# Binder design against ribonuclease VapC

The target is ribonuclease VapC.

Target sequence: MTIYYLDTSAALKLLIEEDESEPLAQWLNQTVSHSPDSAGDIALCSSFLLSTELHCAARRRRELDEEAVATLLSGVELVDVSREHLLNAAGDSAGLRSADAIHLTVALDIRSDALLTYDREMRIAARRRGLGVVAPA

Starting binder: RPPSPKHKILIYFFSIVMLPSRFKKSGNEEIYEELSEELEELEEKYQEIVAAESSDDDVDEEELEEAFEELLKEARKLHKKVLRLLEEEEEQ

Predicted complex (target, then binder):
Amino acid sequence: MTIYYLDTSAALKLLIEEDESEPLAQWLNQTVSHSPDSAGDIALCSSFLLSTELHCAARRRRELDEEAVATLLSGVELVDVSREHLLNAAGDSAGLRSADAIHLTVALDIRSDALLTYDREMRIAARRRGLGVVAPA
Amino acid sequence: RPPSPKHKILIYFFSIVMLPSRFKKSGNEEIYEELSEELEELEEKYQEIVAAESSDDDVDEEELEEAFEELLKEARKLHKKVLRLLEEEEEQ
């Protein structure tokens, strides 16, 4: 099973109509569809922090649709954020914002194969930890 | 501004494509195949509208938007069907 971790930037790319939105959606569809019975089994994961971030953002930002947020989250496997995740993220030396540090910590803890992100600082931090990075364009 | 009907369809496709694999893991292959076929039909319709949008100089933009809106209704319906079936699988 291949685990992709969806961070906030990639989720927003899907929710807000931008240049990369269609290539990202097509890449996910193709990646899931190609080998249902082989080593191509995949999971798209994130943490429950993403749910809080997206629902709160949808209340503040007119370009975000609450129905679309709920729809996107329904296709993502959300893992709990533990005290250990928060403590480990607090020790993060990469200088990430708190939400990003938590996402990276969870992505590493669940042994994700790649981080799906369009954020430059997240890409750099993930690669320094040996985590693959995907940003379809 | 809010996402267009065309863009909302992509969000629904994303969610629907990830959900049917759960039926395969549970051994409910028949439902998995049915839902996958329904999604493929919607994806084909999407690509037909996109092809018309891209290659036809005479295209009526209102007609295209209406086509995307009708497809969005279909995508919502399939998404609700998938969620309902998953809920039934998780009940005892």

All structures and binding changes described here are computed predictions, not experimental observations.

1. Once Y46F, Q47I and H79N are in place, the binder is predicted to hold the target more loosely. Binder H79, in helix 3, rests against target T71 and hydrogen-bonds to target S74, whereas the smaller asparagine only grazes that serine. The two helix 2 swaps give up faint contacts with target E22 and Q26. Losing the histidine is the likeliest cause, though it is not tested alone. The starting binder remains the working design.

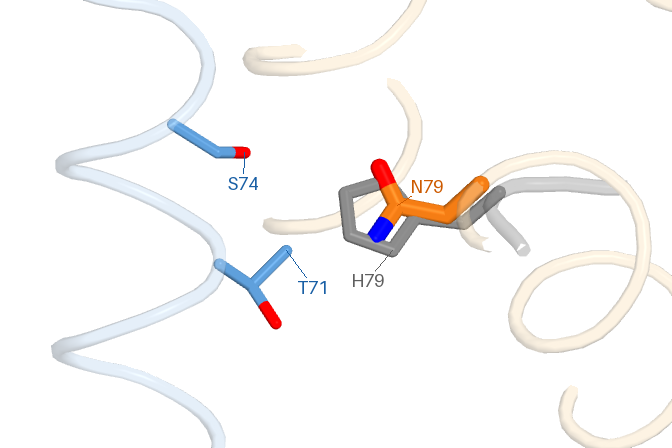
Binder H79N beside target T71 and S74, with the old side chain in gray, the new one in orange and target residues in blue. Each close-up shows one of several predicted models, with close polar atoms joined by dashes; the discussion ignores those that don't recur across predictions.

2. Should the binder carry E43T and H79T, its affinity is expected to fall. Binder T43 loses the glutamate's hydrogen bond to target N29, and binder T79 makes no lasting contact. Threonine is probably too short to span either gap, and new hydrogen bonds elsewhere do not compensate. Neither swap is kept.

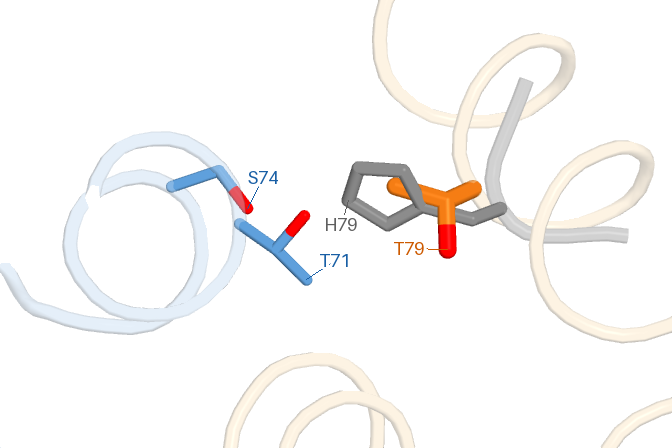
Binder H79T with target T71 and S74.

3. Due to P3L, the modelled interaction is reinforced. The proline, in the binder's N-terminal loop, lies against target D65; leucine instead meets target L15, I16 and E17. A larger, more flexible nonpolar side chain plausibly covers this partly hydrophobic patch better. Binder K8 also gains a salt bridge to target D65. This variant becomes the working design.

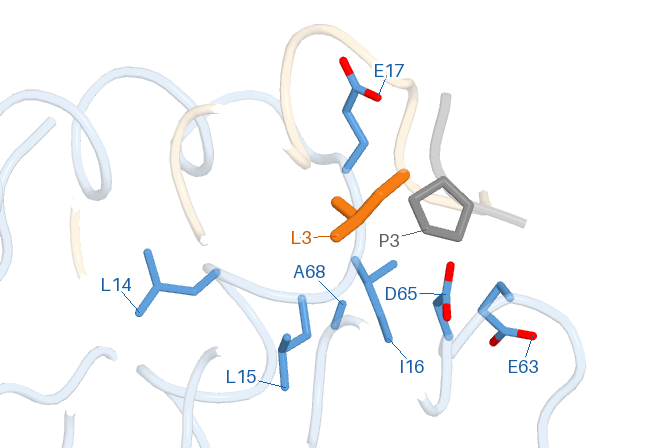
Binder P3L among target residues including L15, I16, E17 and D65.

4. Once R1Y and F14W are introduced, predicted binding is far looser. Binder F14, in helix 1, sits in a hydrophobic pocket formed by target L28, L44, L72, G75 and V76. Tryptophan leaves the last two and reaches toward target L14, L24 and A25, suggesting that the larger ring cannot sit the same way. Binder Y1 loses the main-chain hydrogen bond to target E17, and binder L3 lets go of target L15 and I16. Either swap could be responsible, and both are dropped.

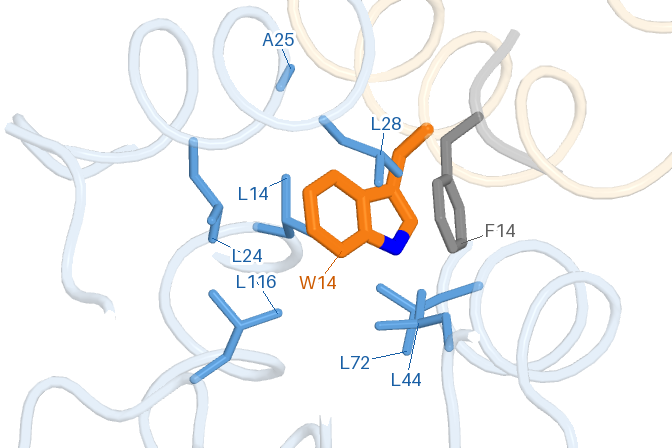
Binder F14W among target residues including L14, A25, L28, L44 and L72.

5. Should the binder carry R1L and I11L, its computed affinity will hold roughly steady. Binder L1 keeps the main-chain hydrogen bond to target E17, which does not use the arginine side chain. In helix 1, binder L11 stays on target T71 and L72 while trading target L14 for A68. A nonpolar side chain of equal size seems to serve about as well. The working design is unchanged.

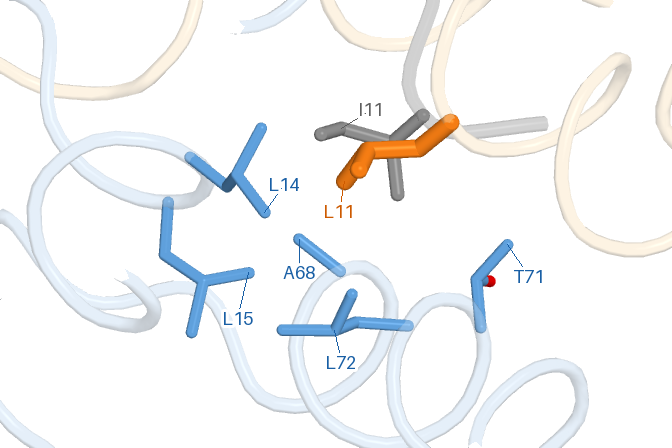
Binder I11L with target L14, L15, A68, T71 and L72.

6. Due to L19Y, the predicted interaction is undermined. Binder L19, in helix 1, only brushes target S74, while tyrosine hydrogen-bonds to that residue's backbone. However, the binder shifts on the target, and its L3 loses target L15 and I16. Accommodating the ring may cost more than the new bond returns, and the swap is discarded.

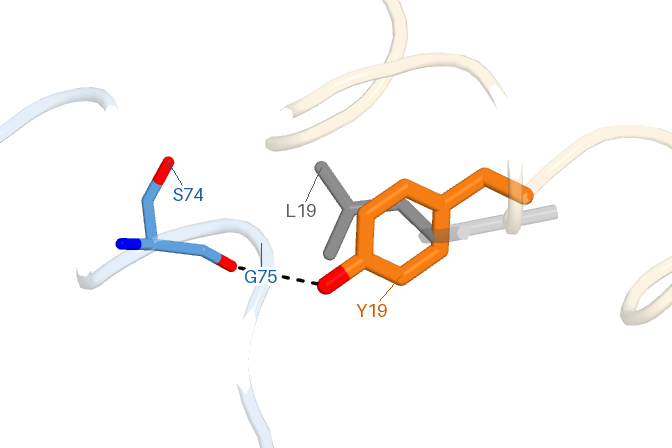
Binder L19Y beside target S74 and G75.

7. Once R1H, S4F and L19I are made, the binder is expected to bind much more loosely. Binder R1 and S4 both hydrogen-bond to target E17, the serine through its backbone as well as its hydroxyl. Neither replacement keeps a stable contact, and binder L3 again loses target L15 and I16. Binder I19 does settle against target S74, so release of the loop is the more plausible cause. None of the swaps is retained.

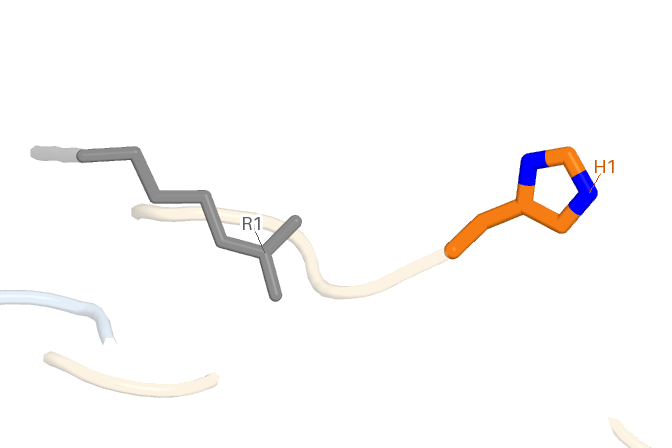
Binder R1H, with the old binder overlaid on the new pose and no target residue near enough to draw.

8. Should the binder carry S15A and V17T, its affinity is predicted to rise. Both lie in helix 1. Binder A15 still touches target T71 but gives up serine's hydrogen bond to its backbone, and binder T17 meets target V32 just as valine does. The contacts do not explain the gain. Alanine's preference for helices may contribute, but neither swap is isolated. Both enter the working design.

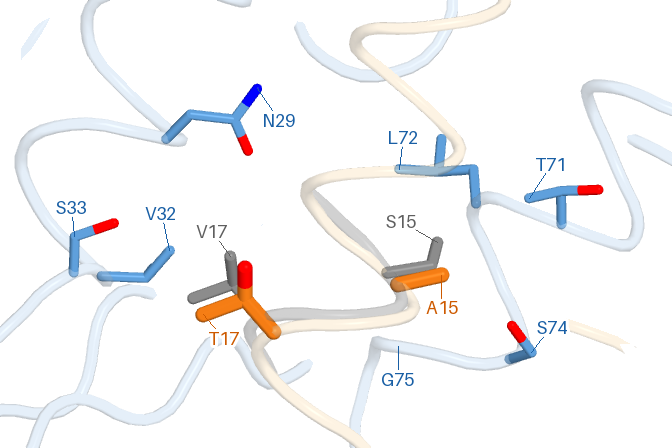
Binder S15A and V17T with target residues including N29, V32, T71 and L72.

9. With S21A, the modelled interaction is essentially undisturbed. Neither serine nor alanine at this helix 1 position makes a persistent contact with the target, which probably accounts for the indifference. A hydrogen bond appears between binder E43 and target H34 without evident benefit. The working design keeps S21.

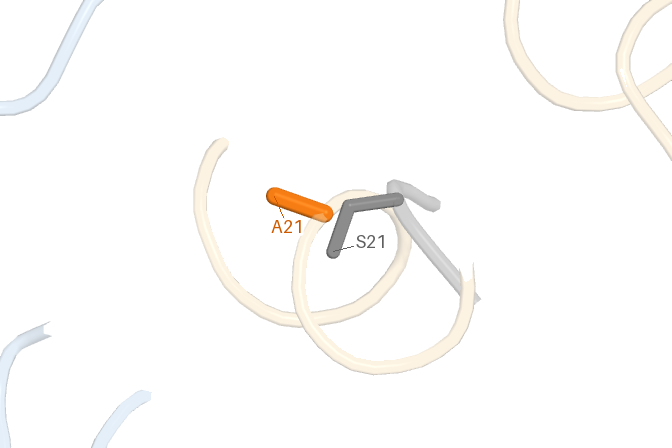
Binder S21A, with no target residue within drawing range.

10. Once I11V is in place, the binder is predicted to bind more loosely. Valine keeps isoleucine's contacts with target T71 and L72 and adds target L15 and A68. Yet the backbones of binder L10 and F14 lose their hydrogen bonds to target N29. The smaller side chain may make the helix settle differently, so touching more residues need not mean a better fit. Isoleucine stays.

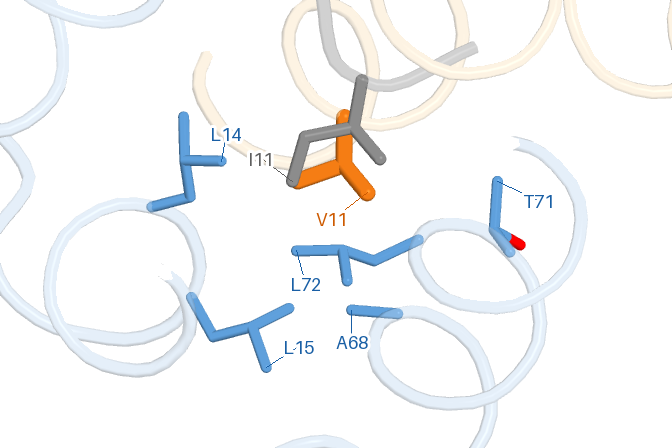
Binder I11V with target L14, L15, A68, T71 and L72.

11. Should the binder carry I11Y, Y12W and K24R, its computed affinity will fall sharply. Binder Y11 abandons target T71 and L72 for target L14 and A25, and binder H7 loses its hydrogen bond to the backbone of target L14. Binder W12 stays against target E67 and T71 but no longer hydrogen-bonds to the glutamate. Binder position 24 skims target P36 either way. Excess bulk at binder position 11 is a reasonable but unproven explanation. All three swaps are set aside.

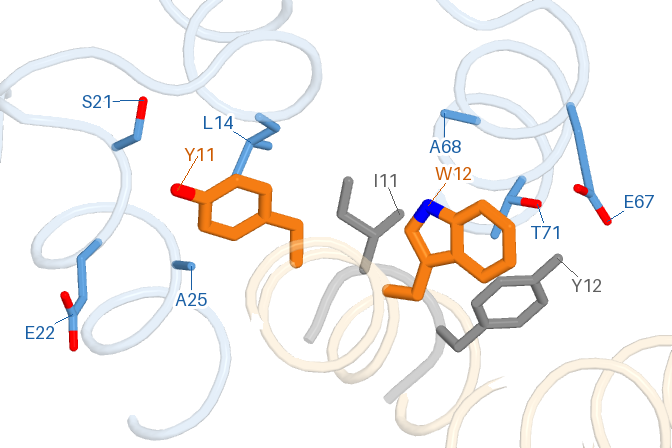
Binder I11Y and Y12W with target residues including L14, A25, E67 and T71.

12. With P2A, the predicted interaction is largely undisturbed. In the binder's loop, alanine sits against target E63, which proline scarcely reaches, and binder R1 and H7 pick up hydrogen bonds to target E17. Greater loop flexibility may offset these additions, though the contacts cannot show this. The swap is not carried forward.

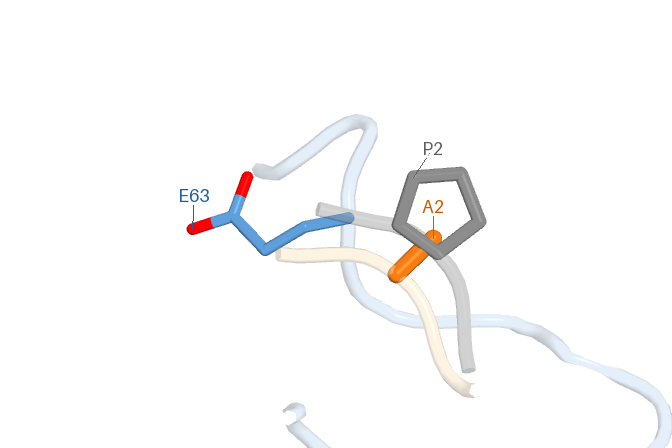
Binder P2A next to target E63.

13. Once L10Y and F14L are introduced, modelled binding is looser. Binder Y10 keeps leucine's contacts with target A25 and Q26 and hydrogen-bonds to the latter. Binder L14 retains only target L28 from the pocket that phenylalanine fills, and both positions lose their backbone hydrogen bonds to target N29. An underfilled pocket is a likely cause, although the tyrosine may contribute. The working design stays as it is.

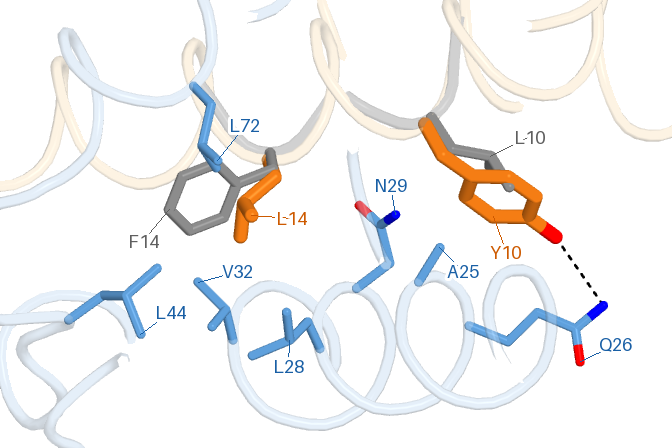
Binder F14L and L10Y with target residues including A25, Q26, L28, N29 and L72.

14. Should the binder carry R1S, Y12F and E33N, its affinity is expected to rise. Binder F12 loses tyrosine's hydrogen bond to target E67 but keeps its ring against target E67 and T71, while binder K8 and R76 now press against that glutamate. Removing the hydroxyl may let these positive side chains approach more closely. Binder position 1 makes only glancing contact before and after, and position 33, in helix 2, has no stable contact. Credit cannot be assigned to one swap, and all three join the working design.

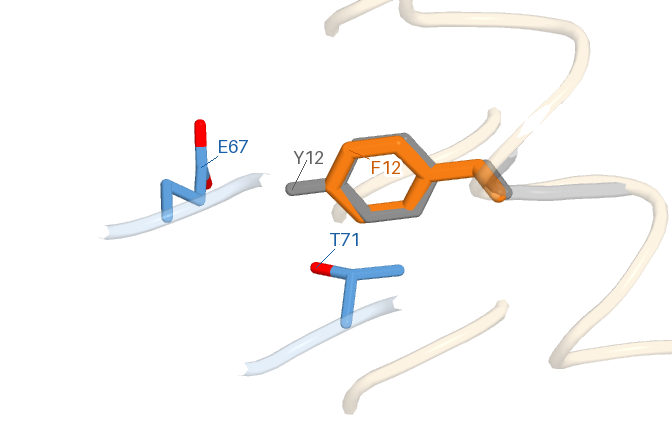
Binder Y12F beside target E67 and T71.

15. Due to K8N and F14P, the computed interaction is severely undermined. Binder N8 forfeits lysine's salt bridges to target D65 and E67. Binder P14 touches only target L28, leaving most of the pocket vacant, and proline also tends to distort a helix. Binder S4 loses its hydrogen bonds to target E17 as well. Both swaps plausibly do harm, and neither is kept.

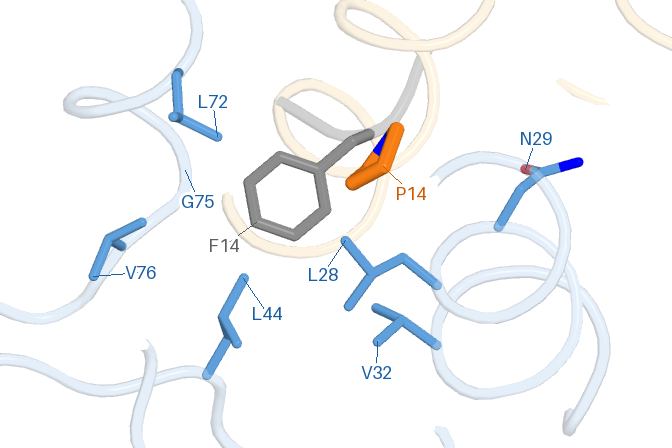
Binder F14P with target L28, N29, V32, L44, L72, G75 and V76.

16. Once L19H is made, the binder is predicted to hold the target more loosely. In the working design, binder L19 now lies against target S74. Histidine replaces this contact with a hydrogen bond to the serine's backbone, and binder T17 loses target V32. As with tyrosine in variant 6, a ring that makes this bond appears to disturb packing elsewhere. Leucine is retained.

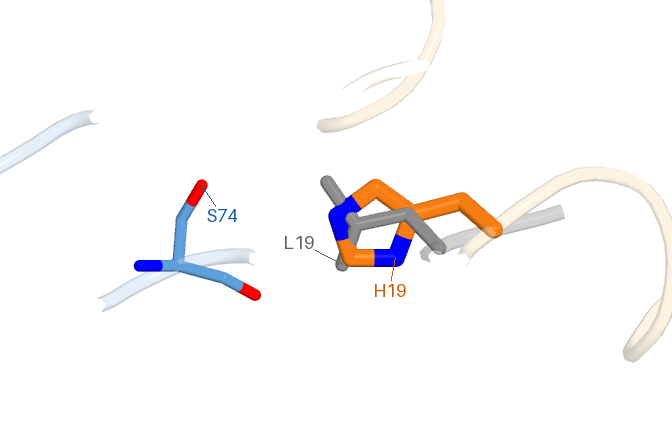
Binder L19H beside target S74.

The best design overall is variant 14, which carries R1S, P3L, Y12F, S15A, V17T and E33N. Its predicted binding is far better than that of the starting binder, and its interface is modelled with confidence.

Final binder: SPLSPKHKILIFFFAITMLPSRFKKSGNEEIYNELSEELEELEEKYQEIVAAESSDDDVDEEELEEAFEELLKEARKLHKKVLRLLEEEEEQ

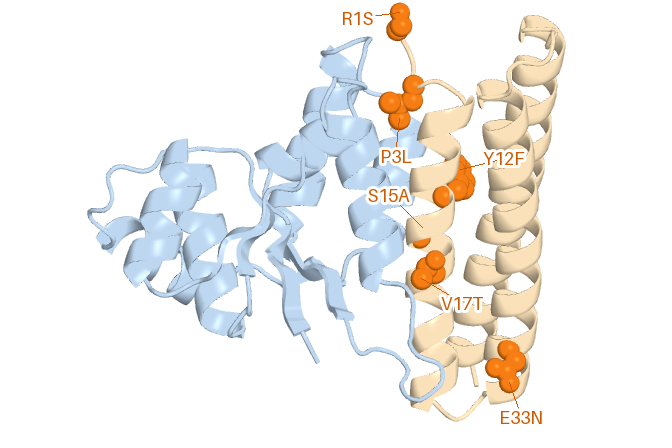
The final complex, with the target in pale blue, the binder in pale orange and side chains that differ from the start as orange spheres.

The predictions favor a binder that presents a closely fitted nonpolar face along helix 1. Its center is phenylalanine at position 14, seated among target L28, V32, L44, L72, G75 and V76, with binder M18 alongside. Binder position 11 suits isoleucine or leucine against target T71 and L72. Binder F12, A15 and T17 belong to the favored face, though each arrives together with other swaps.

Around this core, the predictions favor leucine at binder position 3 against target L15, I16 and E17, the only gain traced to a single swap. They also support keeping the polar anchors, mostly on evidence from combined swaps: binder S4 on target E17, binder H7 on the backbone of target L14, binder H79 on target T71 and S74, and the helix 1 backbone on target N29. Binder K8 supplies positive charge to target D65 and E67, joined at the latter by binder R76. Binder positions 2 and 21 tolerate alanine.

The changes to avoid, by these predictions, are valine at binder position 11 and tyrosine or histidine at 19. Variants that replace binder F14, put an aromatic ring at 4 or 11, neutralize K8 or shorten H79 also fare worse. An added hydrogen bond is not in itself a sign of improvement, and preserving the fit of the helix and loop appears to matter more.